# A nanobody against a SAM domain-containing protein from Eumalacostraca

Target sequence: MTMTLGVEAAQAPKTKGKLTRPKPCYLWSTADVQKWFKRHCSEYFQLYSHLLIHHDITGKALVRMTEGTLIRLGITHPEHLEAIWREILKLRLKADIQEMKEIEMSSRI

Starting nanobody: EVQLVESGGGLVQPGGSLRLSCAASGFTSPTHSMGWFRQAPGQEREFVALIQWEVPLSDYEDSAKGRFTISRDNAKNTVYLQMNSLKPEDTGVYFCAARESHRGDDKPKHYWGQGTQVTVSS

Predicted starting complex, target first:
Amino acid sequence: MTMTLGVEAAQAPKTKGKLTRPKPCYLWSTADVQKWFKRHCSEYFQLYSHLLIHHDITGKALVRMTEGTLIRLGITHPEHLEAIWREILKLRLKADIQEMKEIEMSSRI
Amino acid sequence: EVQLVESGGGLVQPGGSLRLSCAASGFTSPTHSMGWFRQAPGQEREFVALIQWEVPLSDYEDSAKGRFTISRDNAKNTVYLQMNSLKPEDTGVYFCAARESHRGDDKPKHYWGQGTQVTVSS
């Protein structure tokens, strides 16, 4: 997937977020995880994407990873680990937010 | 049992600032996050900001970005929401919220404070 680095404003943006319901990350397949990794960790895709495939890392597994899990997968270079870990934490934060929003909606019944 | 106690709400003029505090106690897991939701009269409770405990990574609702800052003080087990450039549409009850995960539990536990009123009016 080609990144839109030089055309952020002009690229057909994906979802706007509020009126669309993108697939929650915990439902992501291994293929969805690969797309996410390529988009958000593009500098590391060629180096490490095979590790996520080899270990069948789905979105459910991705959002539950620890820094130690990444090390055990083979991502040990400190700067690479930090960058990838930060993107996973951002993804996890979004999942936490969505879950809390859904619980609020459910409690209204 | 986790308890969340909010403070810092009040009446402020448009353009003003307030700092909300949420003191927490009773967490038994380091895997938790805390944040703020708000509810305007006649509206649903809306997400405002959330910050993770493991690292101070945070995110905000779009309307809050650039005006609000969530932060934490580990020594006091307290989460803050600094609200600047307040607008009348920021009026509402602000609830502290927490999400706690335990190893061995299928579902995380969620907690809410009692809320603190923020009113932005001339």

The site is mostly helical. On the target, nonpolar L89, L93, I97 and M100 lie among charged R92, D96, E99, K101 and E104. The binder's CDR2 covers the area around target L93, CDR3 meets target D96 through I103, and framework residues F37, R45, F47 and W112 also contribute.

Numbering is sequential along each chain and follows no antibody scheme. All structures and effects here come from computation, not experiment. Each round is compared with the parent, the best design so far.

## The CDR loops along the target helix

Round 1. Binder S33 (CDR1) grazes target D96, D59 (CDR2) rests on target L93, and P108 (CDR3) brushes target E99. What follows from S33->G, D59->N and P108->L?

Result: The set is predicted to be deleterious. The variant cannot be placed reliably on the target, so contacts offer no explanation.

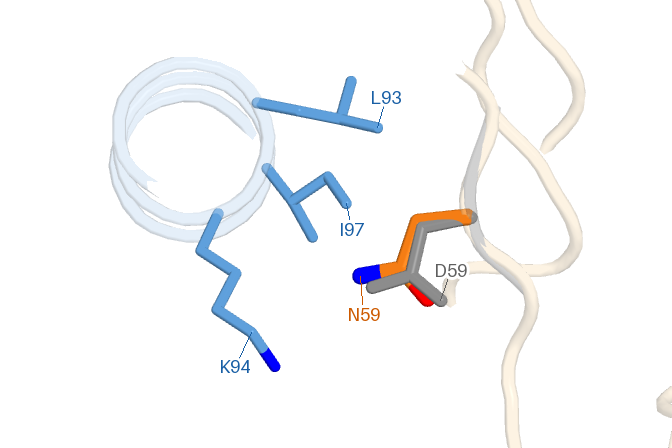
D59->N overlaid on the parent's pose near target L93, K94 and I97, with the old side chain gray, the new one orange and target residues blue. Dashes in these pictures mark polar contacts in a single prediction; only those that persist from model to model count as bonds in the text.

Round 2. With the same contacts at stake, how do S33->A, D59->W and P108->D fare?

Result: Predicted affinity falls, and the binding mode is again uncertain. Tryptophan adds bulk and aspartate may repel target E99, but neither effect is isolated.

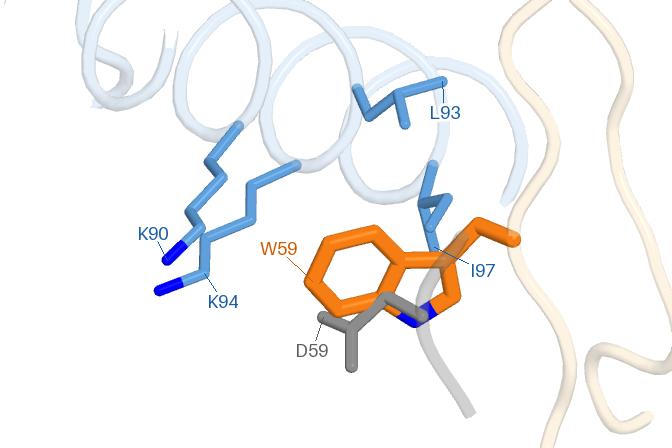
D59->W beside target K90, L93, K94 and I97.

Round 3. Binder P30 (CDR1) has no steady contact, S33 grazes target D96, and E54 (CDR2) forms a salt bridge with target R92. What do P30->D, S33->A and E54->T do?

Result: They are predicted to be damaging, and no dependable pose emerges. Threonine cannot form the salt bridge, which may be part of the cost.

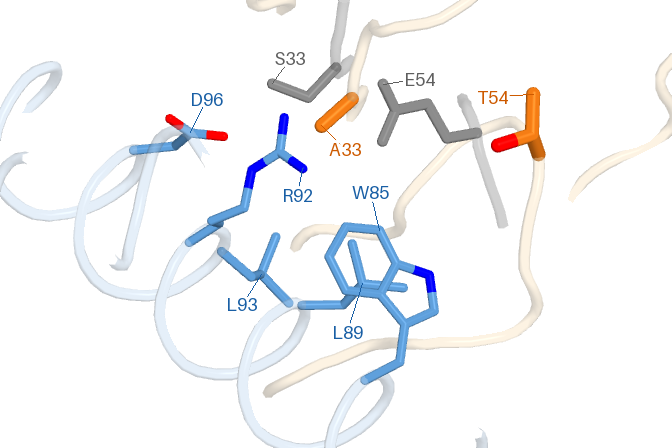
E54->T and S33->A with target W85, L89, R92, L93 and D96.

Round 4. Binder Q52 (CDR2) lies against target L93, while D105 and K107 (CDR3) have no lasting target partners. What is the effect of Q52->A, D105->K and K107->E?

Result: The combination is predicted to be beneficial and becomes the parent. A52 only skims target L93, and the reversed charges still make no steady contact. A smaller residue 52 may let its neighbors settle closer, though the credit cannot be divided.

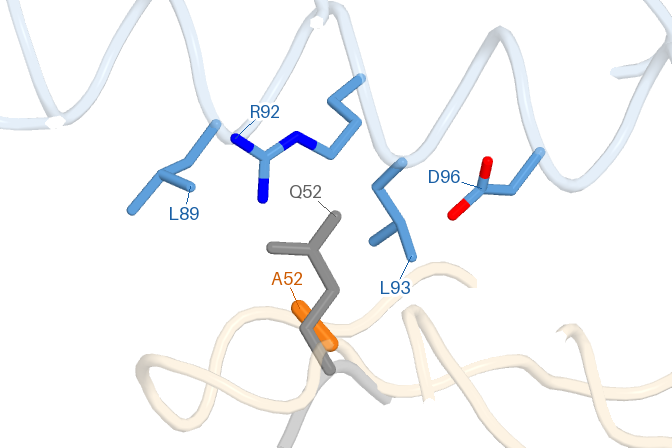
Q52->A near target L89, R92, L93 and D96.

## The base of CDR3

Round 5. Binder A98 lightly touches target M100. How does A98->P fare?

Result: It is predicted to be strongly deleterious, leaving no reliable placement. Proline removes a backbone NH and restricts the chain, which probably distorts the strand leading into CDR3.

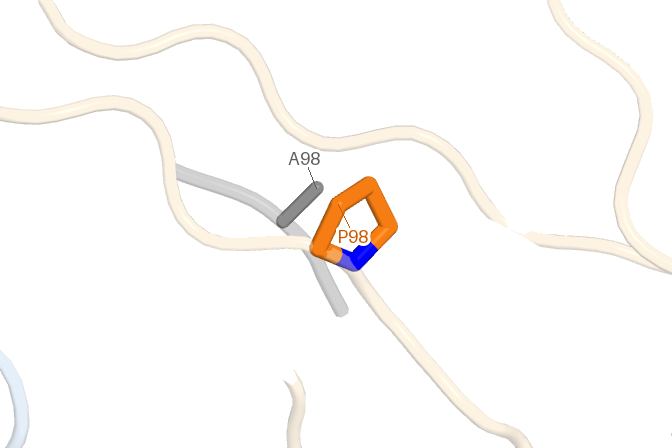
A98->P, with no target residue close enough to be drawn.

Round 6. Binder I51 (CDR2) grazes target L93. Binder R99 forms salt bridges with target D96 and E99 and leans on target M100. What happens with I51->F and R99->K?

Result: Predicted affinity falls. K99 keeps both bridges but leaves target M100, and F51 remains peripheral. Binder F47 also loses target K101, and D59 loses target I97. Charge alone may not replace arginine's shape, or phenylalanine may disturb CDR2.

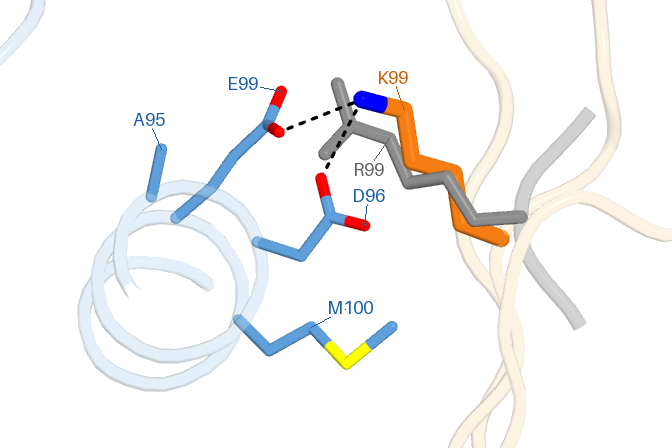
R99->K with target A95, D96, E99 and M100.

Round 7. Binder A97 sits against target M100. What does A97->M bring?

Result: The substitution is predicted to be damaging. M97 still meets target M100, as H110 now does, but the pose shifts: binder F37 loses target K101 and L50 loses target D96. The space seems too tight for a longer side chain.

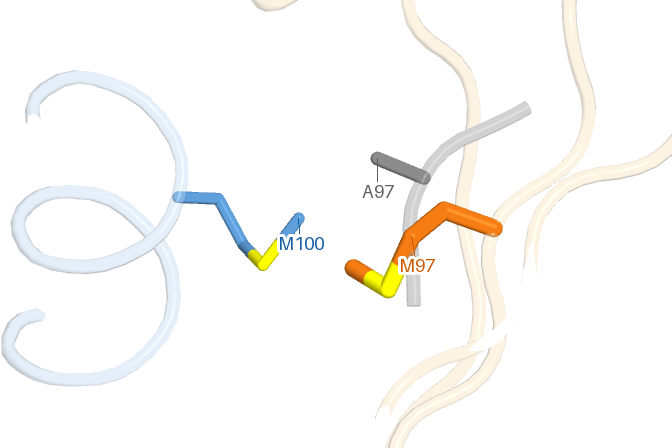
A97->M beside target M100.

## The nonpolar center and its charged borders

Round 8. Binder E54 pairs with target R92, S58 (CDR2) skims target L93, and P108 brushes target E99. How do E54->D, S58->V and P108->R change matters?

Result: Predicted affinity falls sharply. R108 gains a salt bridge to target E99 and V58 stays marginal, but D54 loses its bridge and L50 loses target D96. Aspartate, one carbon shorter, may fail to reach, although the other substitutions could contribute.

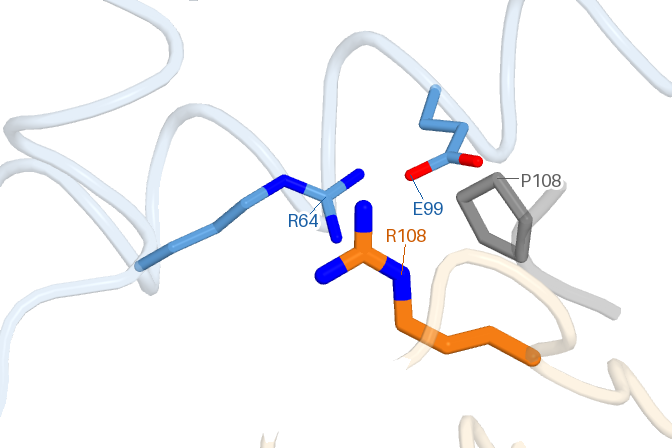
P108->R near target R64 and E99.

Round 9. In this parent, binder S33 hydrogen-bonds to target D96, while D59 pairs with target K94 and touches target I97. What comes of S33->Y and D59->Y?

Result: The pair is predicted to be severely damaging, with no trustworthy pose. The rings plausibly crowd the helix and displace both polar interactions.

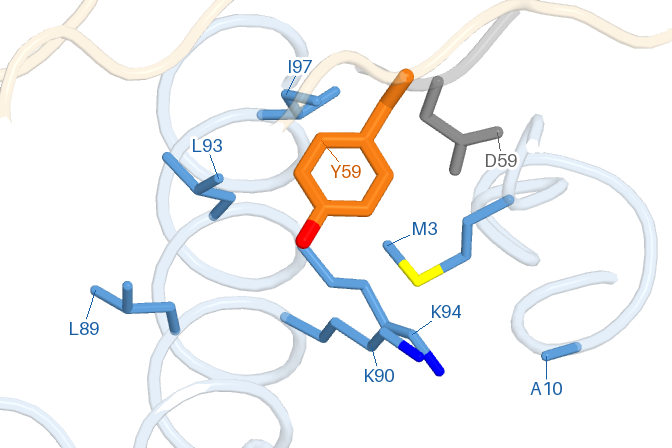
D59->Y with target residues including K90, L93, K94 and I97.

Round 10. Binder A97 still rests on target M100. What about A97->F?

Result: It is predicted to be strongly deleterious. F97 keeps the contact, but L50 loses target D96. Methionine is costly here and a rigid ring more so, suggesting a size limit.

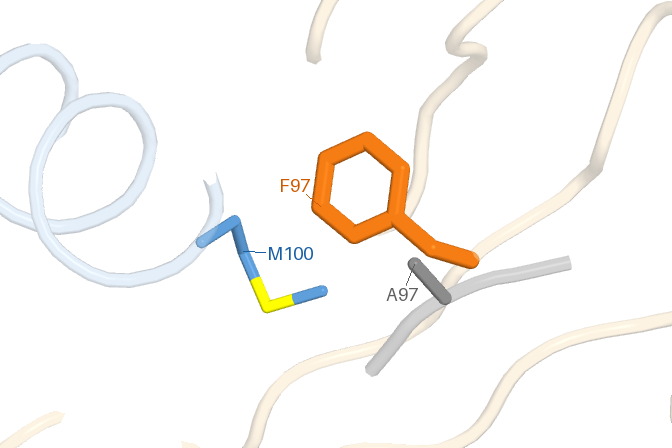
A97->F beside target M100.

Round 11. Binder P108 just reaches target E99. What does P108->E do alone?

Result: Predicted affinity falls. The new carboxylate lies close to that of target E99, so repulsion is the likely cause.

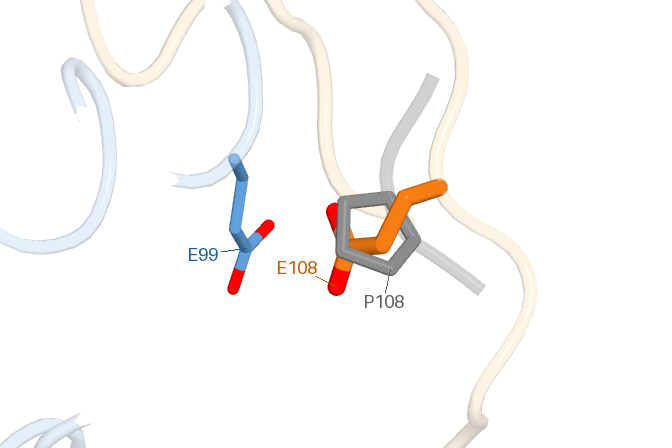
P108->E beside target E99.

Round 12. Binder A52 makes glancing contact with target L93. How does A52->H compare?

Result: Histidine is predicted to be deleterious. It only grazes target L89 and L93, while L50 loses target D96. Together with round 4, this suggests that position 52 is best kept small.

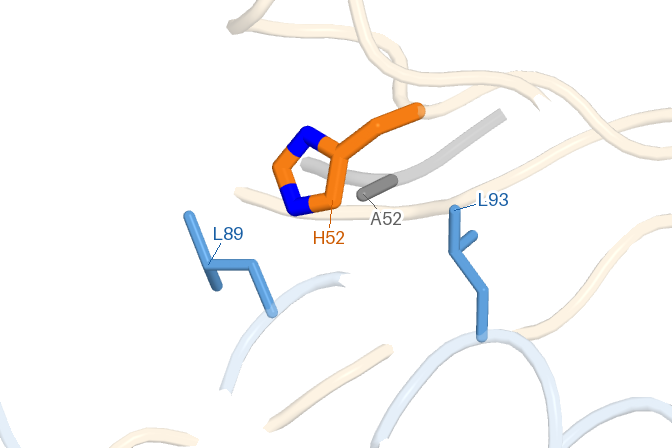
A52->H near target L89 and L93.

Round 13. Binder L50 (CDR2) nestles against target L93, D96 and I97. What follows from L50->V?

Result: Predicted affinity falls steeply. V50 retains target L93 and I97 but misses target D96. Binder L57 gains target L93, while D59 loses target I97. The shorter, branched valine probably underfills the center of the interface.

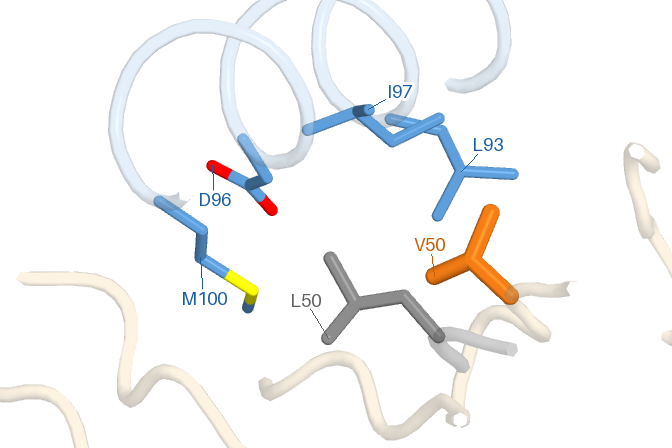
L50->V with target L93, D96, I97 and M100.

Round 14. Binder S33, L50 and R99 all meet target D96, through a hydrogen bond, packing and a salt bridge respectively. What do S33->M, L50->W and R99->M do?

Result: They are predicted to be highly damaging, and the pose is unresolved. Methionines would deprive target D96 of two polar partners, and tryptophan may overfill the center.

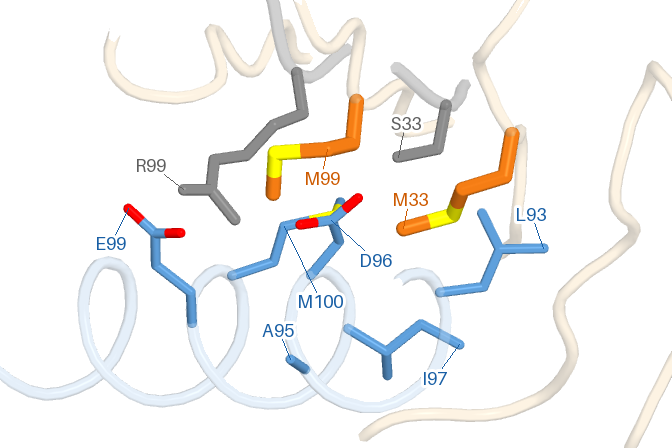
R99->M and S33->M with target L93, A95, D96, I97, E99 and M100.

## The rim around target R64, L89 and R92

Round 15. Binder S33 bonds to target D96, L57 (CDR2) lies on target R86, L89 and K90, and H102 (CDR3) touches and hydrogen-bonds to target R64. How do S33->W, L57->T and H102->W fare?

Result: The set is predicted to be strongly deleterious and cannot be positioned with confidence. Every variant replacing S33 shares that uncertainty, which suggests serine matters, though it is never changed alone.

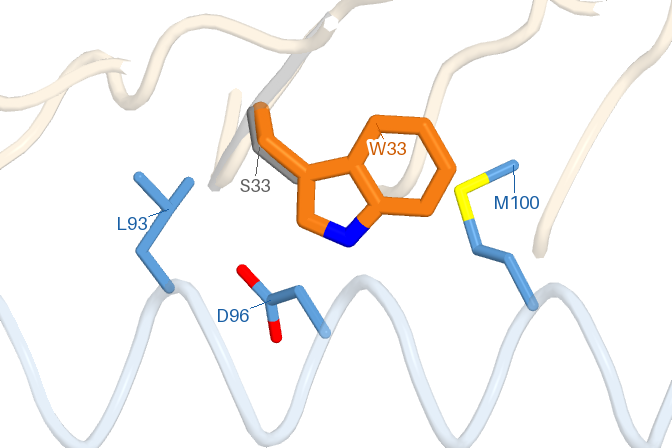
S33->W overlaid on the parent's pose near target L93, D96 and M100.

Round 16. Binder S101 (CDR3) has no steady partner on the target. What happens with S101->Y?

Result: Predicted affinity rises, and Y101 is carried forward. It lies against target V63, R64, R92 and D96 and hydrogen-bonds to the last. Binder T31 gains target R92, while R99 loses its bridge to target E99. Tyrosine seems to fill unused space, its ring supplying surface and its hydroxyl suiting the carboxylate.

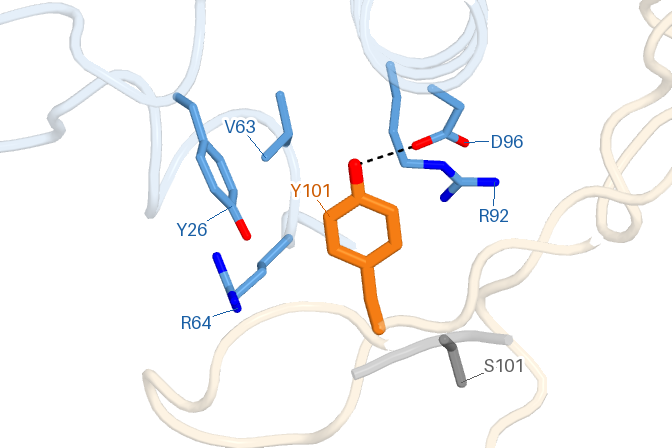
S101->Y among target Y26, V63, R64, R92 and D96.

Round 17. Binder L57 now rests on target L89 and K90, and S58 skims target L93. What is the effect of L57->I and S58->A?

Result: The pair is predicted to be advantageous and joins the parent. I57 contacts target R86 and L89, while A58 remains marginal. Isoleucine may suit this strand and surface better, but the contacts do not show which substitution helps.

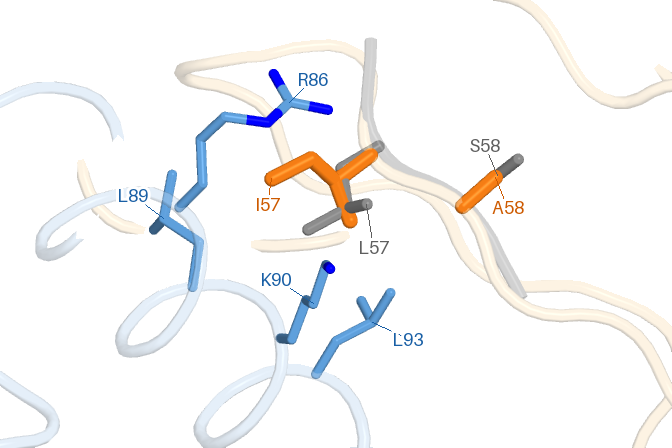
L57->I and S58->A with target R86, L89, K90 and L93.

Round 18. Binder T31 (CDR1) leans on target R92. What does T31->N change?

Result: It is predicted to be neutral, and the parent keeps T31. N31 only brushes target T66 and R92, while R99 gains target M100, perhaps offsetting the loss.

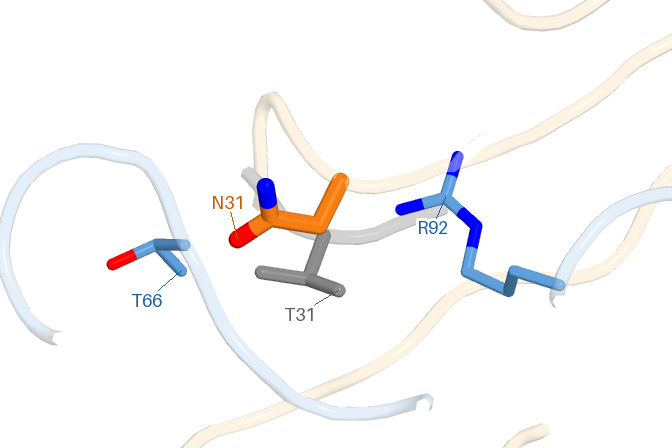
T31->N near target T66 and R92.

Round 19. Binder E54 lies against target W85 and pairs with target R92. How does E54->T fare alone?

Result: Predicted affinity falls. T54 makes no steady contact, binder H32 loses its backbone hydrogen bond to target R92, and V55 loses target W85. Since aspartate also loses the bridge, both length and charge appear to matter.

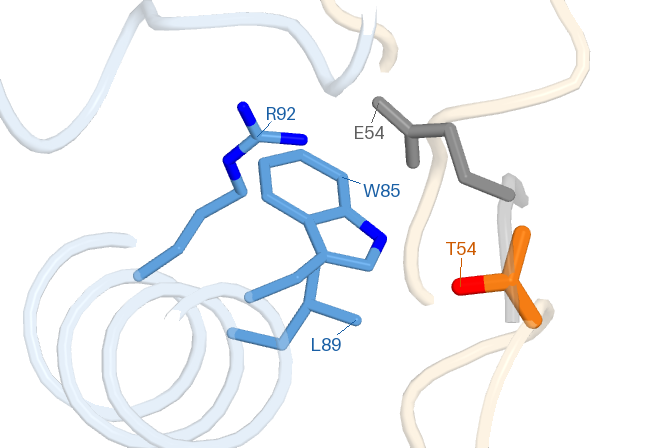
E54->T with target W85, L89 and R92.

## The whole interface

The best design comes from round 17 and carries Q52->A, L57->I, S58->A, S101->Y, D105->K and K107->E. It is predicted to be far better than the start, with moderate confidence in the modelled interface.

Final nanobody: EVQLVESGGGLVQPGGSLRLSCAASGFTSPTHSMGWFRQAPGQEREFVALIAWEVPIADYEDSAKGRFTISRDNAKNTVYLQMNSLKPEDTGVYFCAAREYHRGKDEPKHYWGQGTQVTVSS

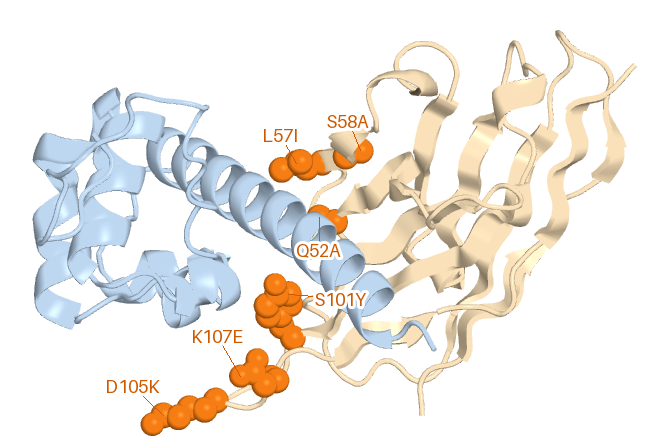
The final complex, with the target pale blue, the binder pale orange and side chains that differ from the start as orange spheres.

The predictions favor a closely fitted nonpolar center, with binder L50, F47, F37 and a small A97 covering target L93, I97 and M100. Around it, they favor polar partners for the target's charges: binder S33, R99 and Y101 for target D96, a full-length E54 for target R92, and D59 for target K94. Tyrosine at 101 is the only gain traced to a single substitution; support for S33, D59, R99, I57 and A58 comes from combined changes.

In the binder, the predictions disfavor bulk at 52 or 97, a shorter side chain at 50 or 54, proline at 98, and a negative charge at 108 beside target E99.